Target, a bacterial 2,3-diketo-5-methylthio-1-phosphopentane phosphatase: MNRNKQRKALVSDFDGTISKIDFFYFVIAKLLTESDIQPWLDYQEGKITHIEALTRIFKKIRLDKEDFHKLVLELPIEECFIDTVKYCNENNIDFYIVSAGADYYIKVILEHLKVQNLVKLISNKSCYSKEEGLQIIEPDKTSPFYSIEYGISKKLVVESVRKDSDFTVFAGDGRPDIEAARLADKVFAKDLLLDLCKEANIKAKELTSYGEILEYLKDE

Starting nanobody, numbered sequentially along the chain: EVQLVESGGGVVQPGGSLRLSCAASGFNIRLFDLYWYRQAAGIERELIASITSDGITEYVDSVKGRFTISRDNSENTMYLQMNSLRAEDTGLYYCTAIFYYGKSPQYRNSLEYWGQGTLVTVSS

The predicted pose of the binder on its target:
């Protein structure tokens, strides 16, 4: 392998980007009631933070651990995700997953897919029990990536990644992603992020499937 | 495992009635919009009736006044009551459940589940 080759990184959101649907939407659709979406609506209206909304929704889960893991593994994952992780590993492209969600369900999925050692996960710490549901642990305010709104600042993660990488690809789907997208060299965007990028004159390719990222990495 | 299972299909004479059921398992229909589609031989599937999660119904003109869609969230089941059946109502009937989500009003994403279908034949 050419040791002088440009060092690249892929920084990807998980919910709605690697997973076909955000985990909290999936939980609401599968387990909860219409009124349980209210914390998310309150967040969208600016009444509470993003992390507070997820905390309130996730604490309502009451499955035993085995059934919770089965639910987590039903979350639809993009077909080309594993191939993309393997390609990055084989080609010295650092793969980061950055998430304003909770690390517990992401870790369960990555371990099941056997790629946990091939990616770097940065997300809010969490734990699970039947009695307390999925609990997001209070974010460390001294963390270099701390965000009062999200627990994890995707902007600060991309800033850190860029110190060690010559070229950064970012993929995401929501409002927490806009400032990270502004910093990246190549942006794949879907849903709200695509709209925000257009409004902010950030060049972004529409992400219709994760395979487009893999194709891009192979051609470049 | 997520499933939608249709039942109640069969052979009926013109002017007769049938009631189709669609039982869901592996998810809760409460937040889903629910649909009945019909597919006659050699024709694309067509939407014939819908009921939103808050109970609003819509029908195509060819079935208005004859068909009634309903939902029973407590039984995790939806129904299609078909009255005054006609030969052109013959076909394979599918139920569908769709949960809409998304962060942008311009982009509607969905989680969709489909049944396997139940055959309705209207003949003398």
């Amino acid at each position: 392998m050419n040791r002088n080759k440009q060092r690249k990184a892929l920084v990807s959101d998980f919910d709605g980007t690697i997973s076909k649907i955000d985990f909290f939407y999936f939980v609401i659709a599968k387990l909860l009631t219409e009124s349980d979406i209210q914390p998310w609506l309150d967040y969208q209206e600016g009444k509470i933070t993003h992390i507070e909304a997820l905390t309130r929704i996730f604490k309502k889960i009451r499955l035993d651990k085995e059934d919770f893991h089965k639910l987590v593994l039903e979350l639809p994952i993009e077909e080309c995700f594993i191939d993309t992780v393997k390609y990055c590993n084989e080609n010295n492209i650092d793969f980061y997953i950055v998430s304003a969600g909770a690390d517990y369900y992401i870790k369960v999925i990555l371990e099941h897919l056997k790629v946990q050692n091939l990616v770097k996960l940065i997300s809010n710490k969490s734990c699970y029990s039947k009695e307390e549901g999925l609990q997001i642990i209070e974010p460390d305010k001294t963390s270099p990536f701390y965000s009062i709104e999200y627990g994890i600042s995707k902007k600060l993660v991309v800033e850190s990644v860029r110190k060690d990488s010559d070229f950064t690809v970012f993929a995401g789907d929501g409002r927490p992603d806009i400032e990270a997208a502004r910093l990246a060299d190549k942006v794949f965007a879907k849903d709200l992020l695509l709209d925000l990028c257009k409004e902010a004159n950030i060049k972004a390719k529409e992400l219709t499937s994760y395979g487009e990222i893999l194709e891009y990495l192979k051609d470049e | 495992e997520v499933q939608l299972v249709e039942s109640g299909g069969g052979v009926v004479q013109p002017g007769g009635s049938l009631r189709l059921s669609c039982a869901a398992s592996g998810f809760n229909i409460r937040l889903f919009d629910l649909y009945w589609y019909r597919q006659a031989a050699g024709i694309e599937r067509e939407l014939i009736a819908s009921i939103t999660s808050d109970g609003i119904t819509e029908y195509v003109d060819s079935v208005k006044g004859r068909f009634t869609i309903s939902r029973d969230n407590s039984e995790n089941t939806m129904y299609l009551q078909m009255n005054s059946l006609r030969a052109e109502d013959t076909g394979l009937y599918y139920c569908t459940a769709i949960f809409y989500y998304g962060k942008s009003p311009q982009y509607r994403n969905s989680l969709e589940y489909w049944g396997q279908g139940t055959l309705v034949t209207v003949s003398s």

All structures and effects described here were predicted by computation, and none was checked at the bench.

S104W — predicted call: worse than the starting design, which remained the incumbent. The change replaced a small polar side chain in CDR3 with a large indole. Neither version could be placed reliably on the target, so crowding was only a guess at the cause.

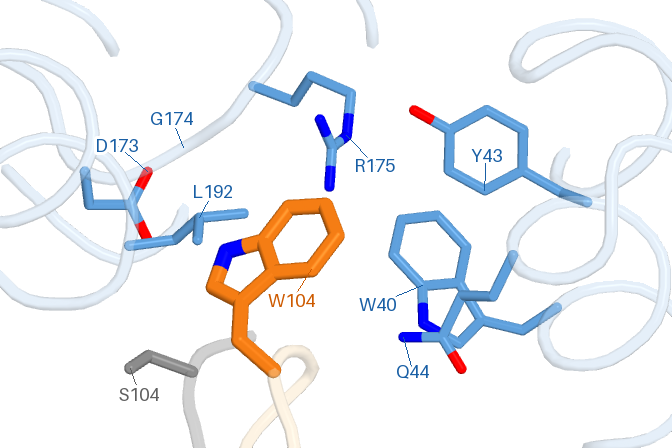
S104W, with the old side chain in gray, the new one in orange and target residues, including Trp40, Asp173 and Leu192, in blue. Only one of the repeated predictions is pictured each time, with dashes for its possible hydrogen bonds; the discussion ignores those that don't recur across predictions.

Versus the incumbent, the K103T mutant was probably the weaker binder. Threonine took away the reach and positive charge of a CDR3 lysine. Either property might have mattered, but with the binding geometry uncertain before and after, no contact could account for the loss.

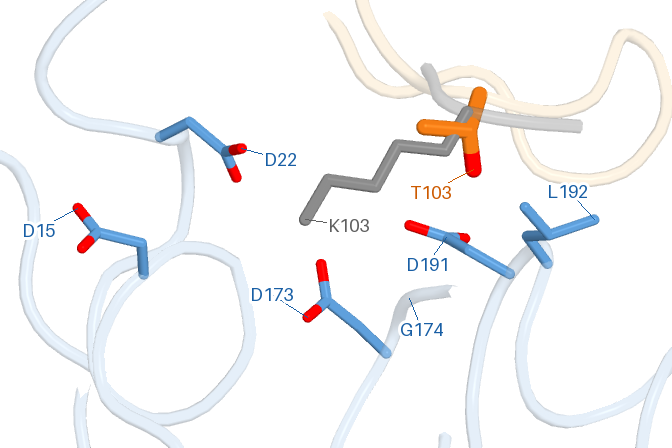
K103T, shown with target residues Asp22, Asp173 and Asp191.

Consider Y107S, also in CDR3, which tended to leave predicted binding alone. Unlike the incumbent, this mutant settled into a credible position, with its Ser107 hydrogen-bonded to the target's Asp191. The clearer geometry brought no overall advantage, and the tyrosine was retained.

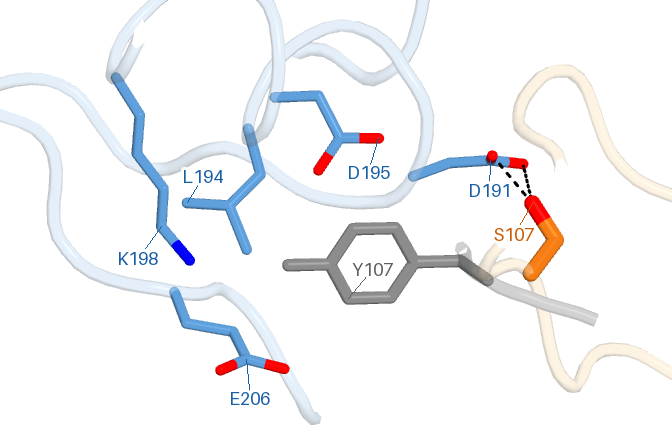
Y107S, shown with target residues Asp191, Leu194 and Asp195.

There was reason to expect that N109R made binding neither stronger nor weaker. It exchanged a neutral amide in CDR3 for a longer, positively charged side chain. The complex was poorly defined with either residue, and the change was not kept.

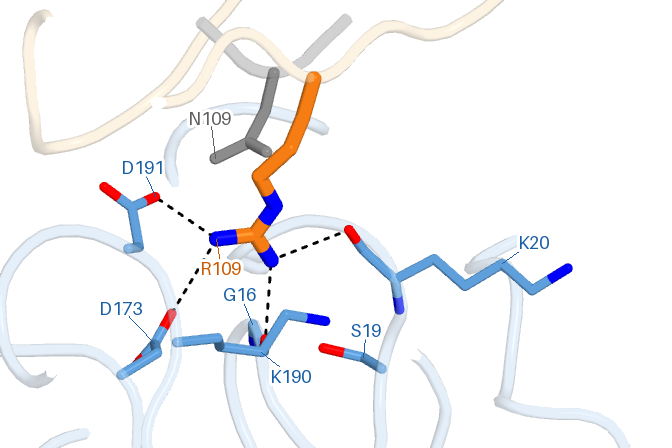
N109R, shown with target residues Lys20, Asp173 and Asp191.

F99V — computed call: worse. Valine kept this CDR3 position hydrophobic but gave up the aromatic ring and much of its bulk. Neither structure offered trustworthy contacts, although the outcome suggested that hydrophobic character alone was not enough here.

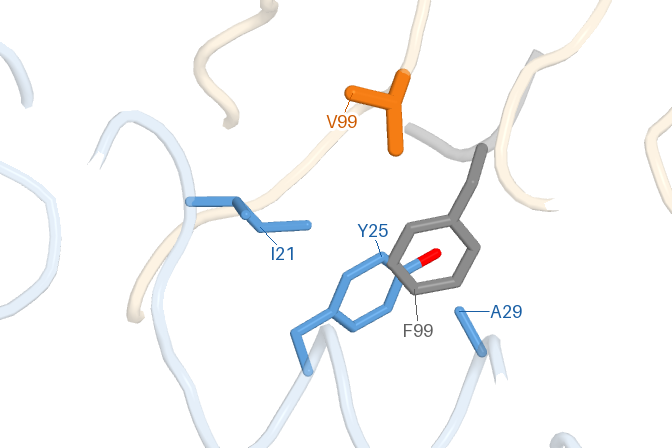
F99V, shown with target residues Ile21, Tyr25 and Ala29.

Versus the incumbent, the F32W mutant was predicted to be the stronger binder, and it became the new incumbent. With phenylalanine at this CDR1 position, the nanobody's placement had been uncertain. Its new Trp32 lay against the target's Ala29 and formed a hydrogen bond to that residue's backbone. Tryptophan has a ring NH that phenylalanine lacks, so it plausibly helped by adding a directional anchor while still covering the small alanine side chain.

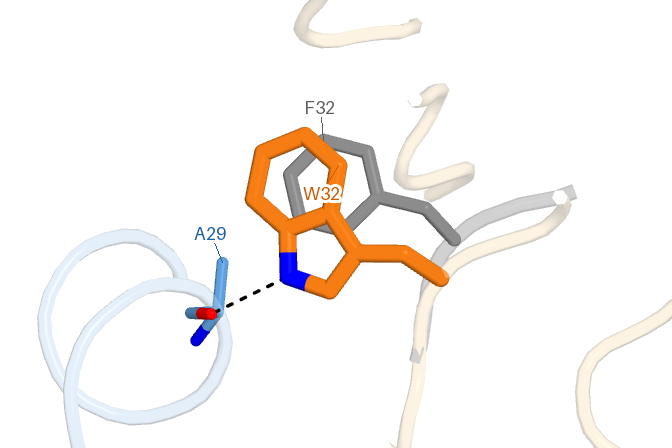
F32W, shown with target residue Ala29.

Consider F99N with K103F, a CDR3 pair that worsened predicted binding greatly. In the incumbent, Phe99 rested on the target's Ala29. The binder's Lys103 formed salt bridges with the target's Asp22 and Asp173, touched its Leu192 and made a backbone hydrogen bond to its Asp191. The mutant no longer docked convincingly. Putting an amide at a nonpolar contact and an uncharged ring between carboxylates could each have hurt, but their shares could not be separated.

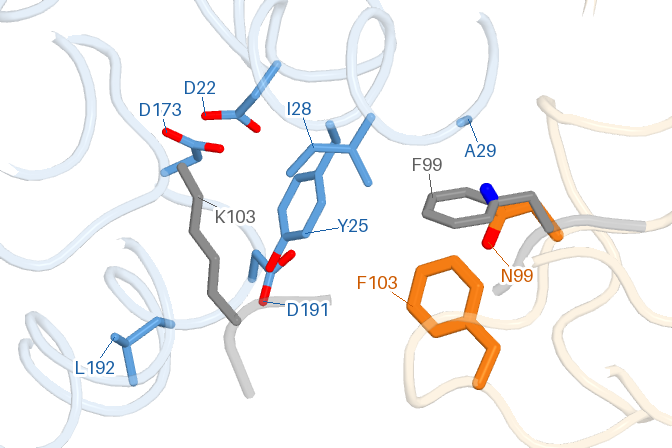
F99N and K103F laid onto the earlier design's pose, with target residues Asp22, Ala29 and Asp173.

There was reason to expect that L31F with K103D made binding weaker. In CDR1, Phe31 kept the leucine's contacts with the target's Thr33 and Glu34 and also reached its Ile28 and Ile37. In CDR3, Asp103 gave up the salt bridges and instead hydrogen-bonded to the target's Tyr25 and Gln44. Elsewhere, binder Arg30 gained a salt bridge with target Glu34 and binder Tyr107 met target Asp195, while binder Ser104 lost its backbone hydrogen bond to target Asp191. Reversing the charge beside an acidic patch probably outweighed the gains, though neither change was tried alone.

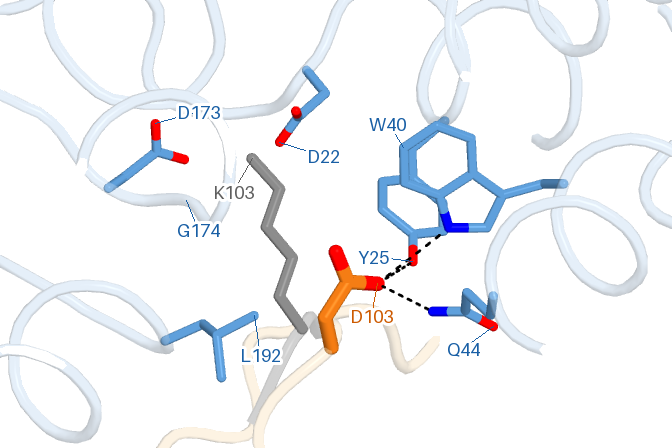
K103D, shown with target residues Asp22, Tyr25, Gln44 and Asp173.

G26A — predicted call: no difference. This CDR1 glycine only grazed the target's Lys30, and alanine did the same. The added methyl group apparently found little to contact or disturb, so the incumbent stood.

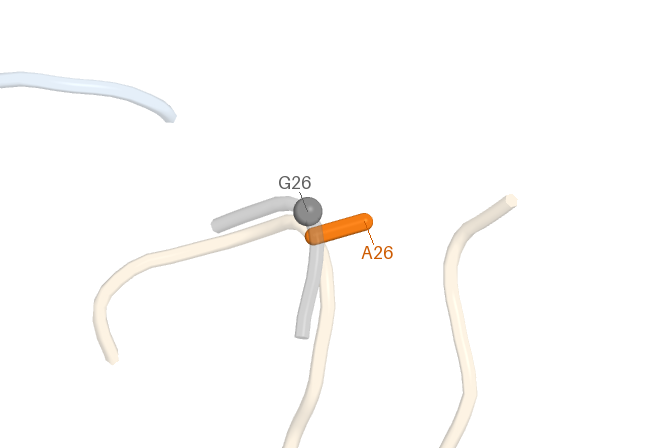
G26A, with no target residue near enough to be drawn.

Versus the incumbent, the L31M mutant was modelled as an equally good binder. The flexible methionine preserved the CDR1 leucine's packing against the target's Thr33 and Glu34 and extended to its Ile28. The extra contact brought no evident benefit, and leucine stayed.

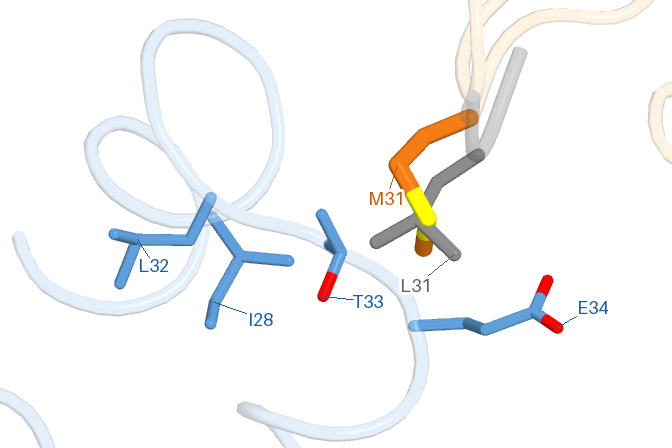
L31M, shown with target residues Ile28, Thr33 and Glu34.

Consider S104Y with L111Y, which sharply worsened computed binding. Both CDR3 positions had been engaged: Ser104 sat against the target's Leu192 and hydrogen-bonded to its Asp195 and, through the backbone, its Asp191. The binder's Leu111 covered the target's Ile21 and Phe26. With both tyrosines present, no reliable complex emerged. Excess bulk at position 104 would agree with the S104W result, but a larger, more polar residue at 111 could also have contributed.

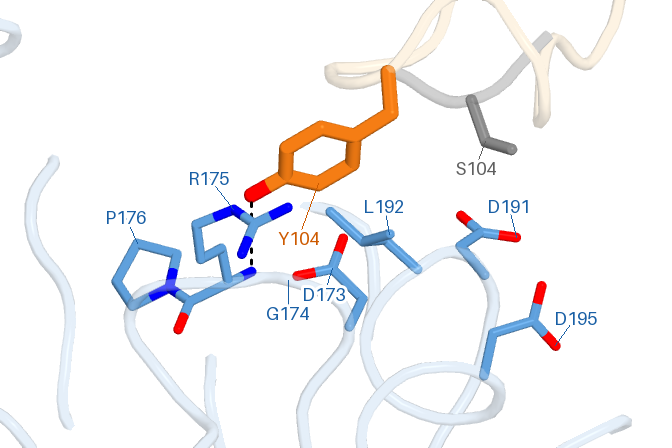
S104Y, shown with target residues Asp191, Leu192 and Asp195.

There was reason to expect that R30S made binding much stronger, and this mutant, still carrying F32W, became the incumbent. Arginine and serine both leaned on the target's Thr33, so the local CDR1 contact did not explain the size of the gain. The differences appeared in CDR3, where Phe99 reached the target's Ile28 and Tyr107 gained packing and a hydrogen bond with the target's Asp195. Meanwhile, the binder's Lys103 and Ser104 lost their backbone hydrogen bonds to target Asp191. Removing the long arginine may have let the whole nanobody seat more favorably.

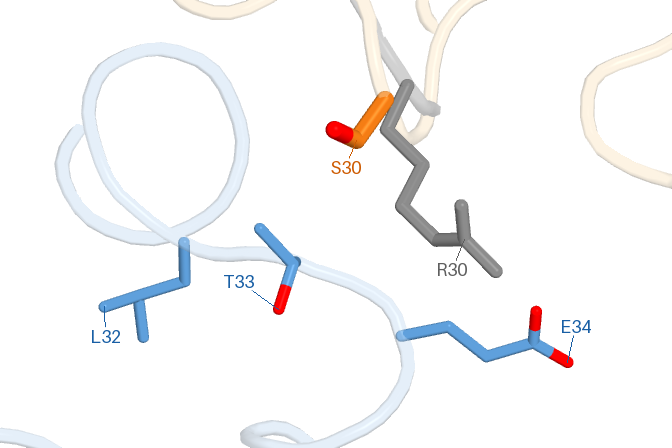
R30S, shown with target residues Leu32, Thr33 and Glu34.

F99H with Y113R — modelled call: far worse. In the incumbent's CDR3, Phe99 lay across the target's Ile28 and Ala29, whereas Tyr113 merely brushed the target's Lys30. The mutant had no well-defined placement. Histidine is smaller and more polar than phenylalanine, and every earlier mutant lacking Phe99 had also fared badly. That made position 99 the likelier cause, without clearing the new arginine.

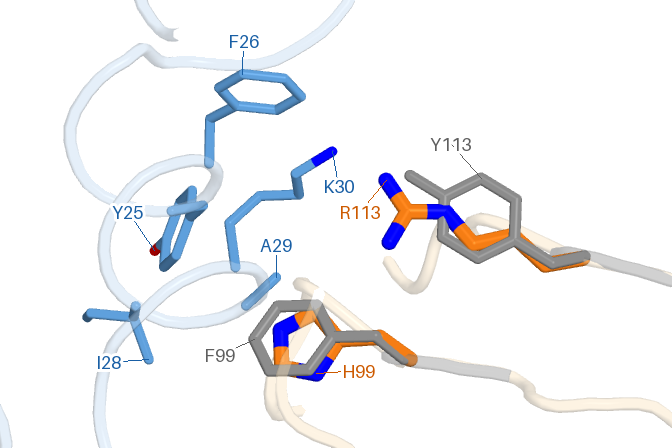
F99H and Y113R laid onto the earlier design's pose, with target residues Ile28, Ala29 and Lys30.

Versus the incumbent, the L111E mutant was predicted to be a far weaker binder. The CDR3 leucine had fitted against the target's Ile21 and Phe26, and with glutamate the nanobody could no longer be positioned with confidence. A carboxylate is costly to strip of water beside nonpolar side chains, so this single change pointed to a need for hydrophobic packing at 111.

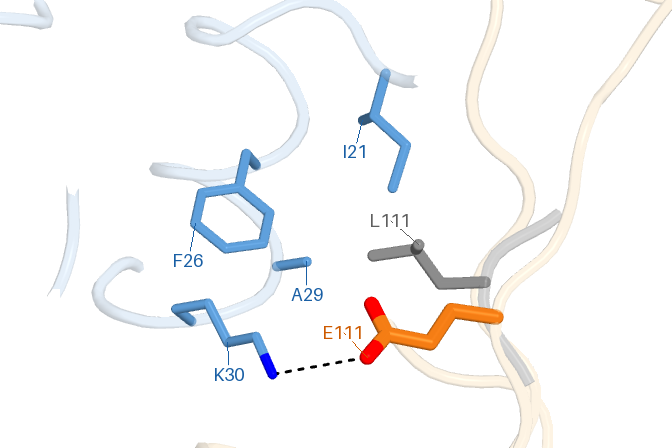
L111E, shown with target residues Ile21 and Phe26.

Consider N28E, which tended to worsen predicted binding. Asn28 in CDR1 had shared a backbone-to-backbone hydrogen bond with the target's Lys30. Glutamate lost that bond and only skimmed the target from Ala29 to Leu32. Nearby, binder Ser30 lost its packing against target Thr33, as did binder Leu31 against target Ile28. Because the missing bond belonged to the main chain, the side chain probably acted indirectly, by altering how the loop sat.

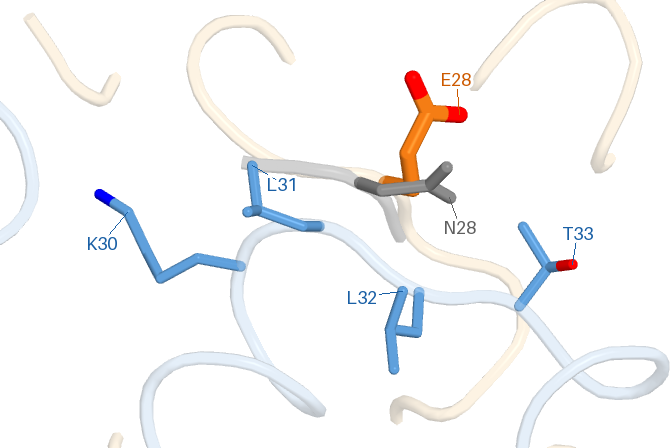
N28E, shown with target residues Lys30, Leu31, Leu32 and Thr33.

There was reason to expect that G102S with Q106K made binding stronger, and both CDR3 changes were carried forward. Gln106 had hydrogen-bonded to the target's Asp195, while Lys106 lay against that residue and formed a salt bridge with it. Ser102 lost the glycine's backbone hydrogen bond to the target's Tyr25 and kept only a glancing contact. The binder's Lys103 shifted its packing from target Asp173 to target Tyr25 but retained its salt bridges. The new charge pair was a plausible source of the gain, although no mutant separated the two changes.

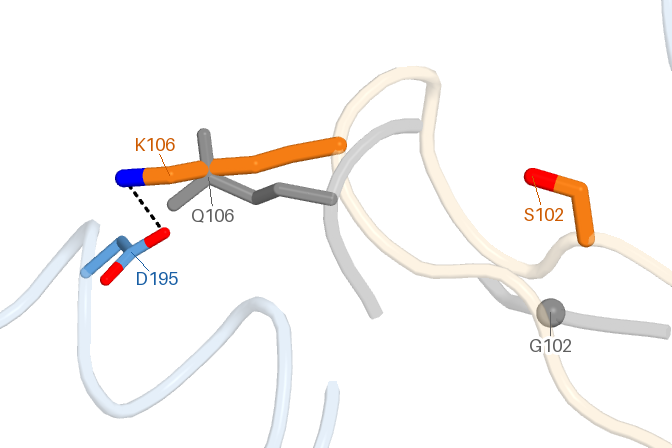
G102S and Q106K, shown with target residue Asp195.

The best design overall carried R30S, F32W, G102S and Q106K. It had a confidently modelled interface and was predicted to bind far better than the starting nanobody.

Final sequence: EVQLVESGGGVVQPGGSLRLSCAASGFNISLWDLYWYRQAAGIERELIASITSDGITEYVDSVKGRFTISRDNSENTMYLQMNSLRAEDTGLYYCTAIFYYSKSPKYRNSLEYWGQGTLVTVSS

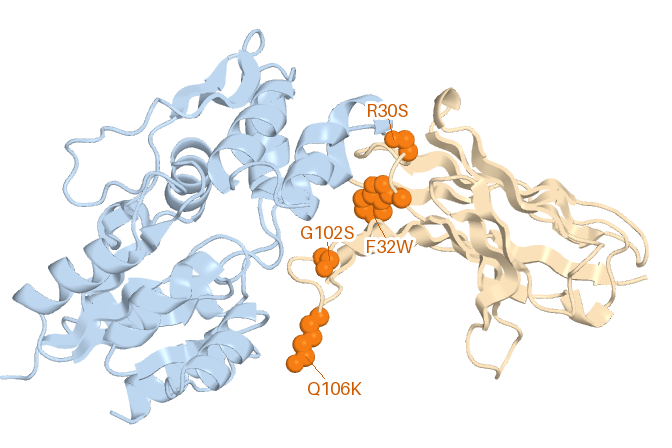
The whole final complex, with the target in pale blue, the binder in pale orange and the side chains that differ from the start as orange spheres.

The predictions favored a binder that combined a close-fitting CDR1 with nonpolar packing and well-placed positive charge from CDR3. In CDR1, that meant tryptophan at 32 to cover and hydrogen-bond to the target's Ala29, serine rather than arginine at 30, and asparagine at 28, whose backbone paired with that of the target's Lys30. Leucine and methionine served equally at binder position 31. In CDR3, the preferred nonpolar residues were Phe99, against the target's Ile28, Ala29 and Trp40, and Leu111, against its Ile21 and Phe26. The target's acidic surface was met by binder Lys103 at Asp22 and Asp173 and by binder Lys106, tested only alongside Ser102, at Asp195. Between these lysines, a compact Ser104 fitted against the target's Leu192.

The predictions disfavored smaller or more polar residues at binder position 99, loss of the lysine at 103, bulky aromatics at 104, and glutamate at 28 or 111. Extra contacts alone did not reliably help, and positive charge appeared most useful where it met a target carboxylate directly.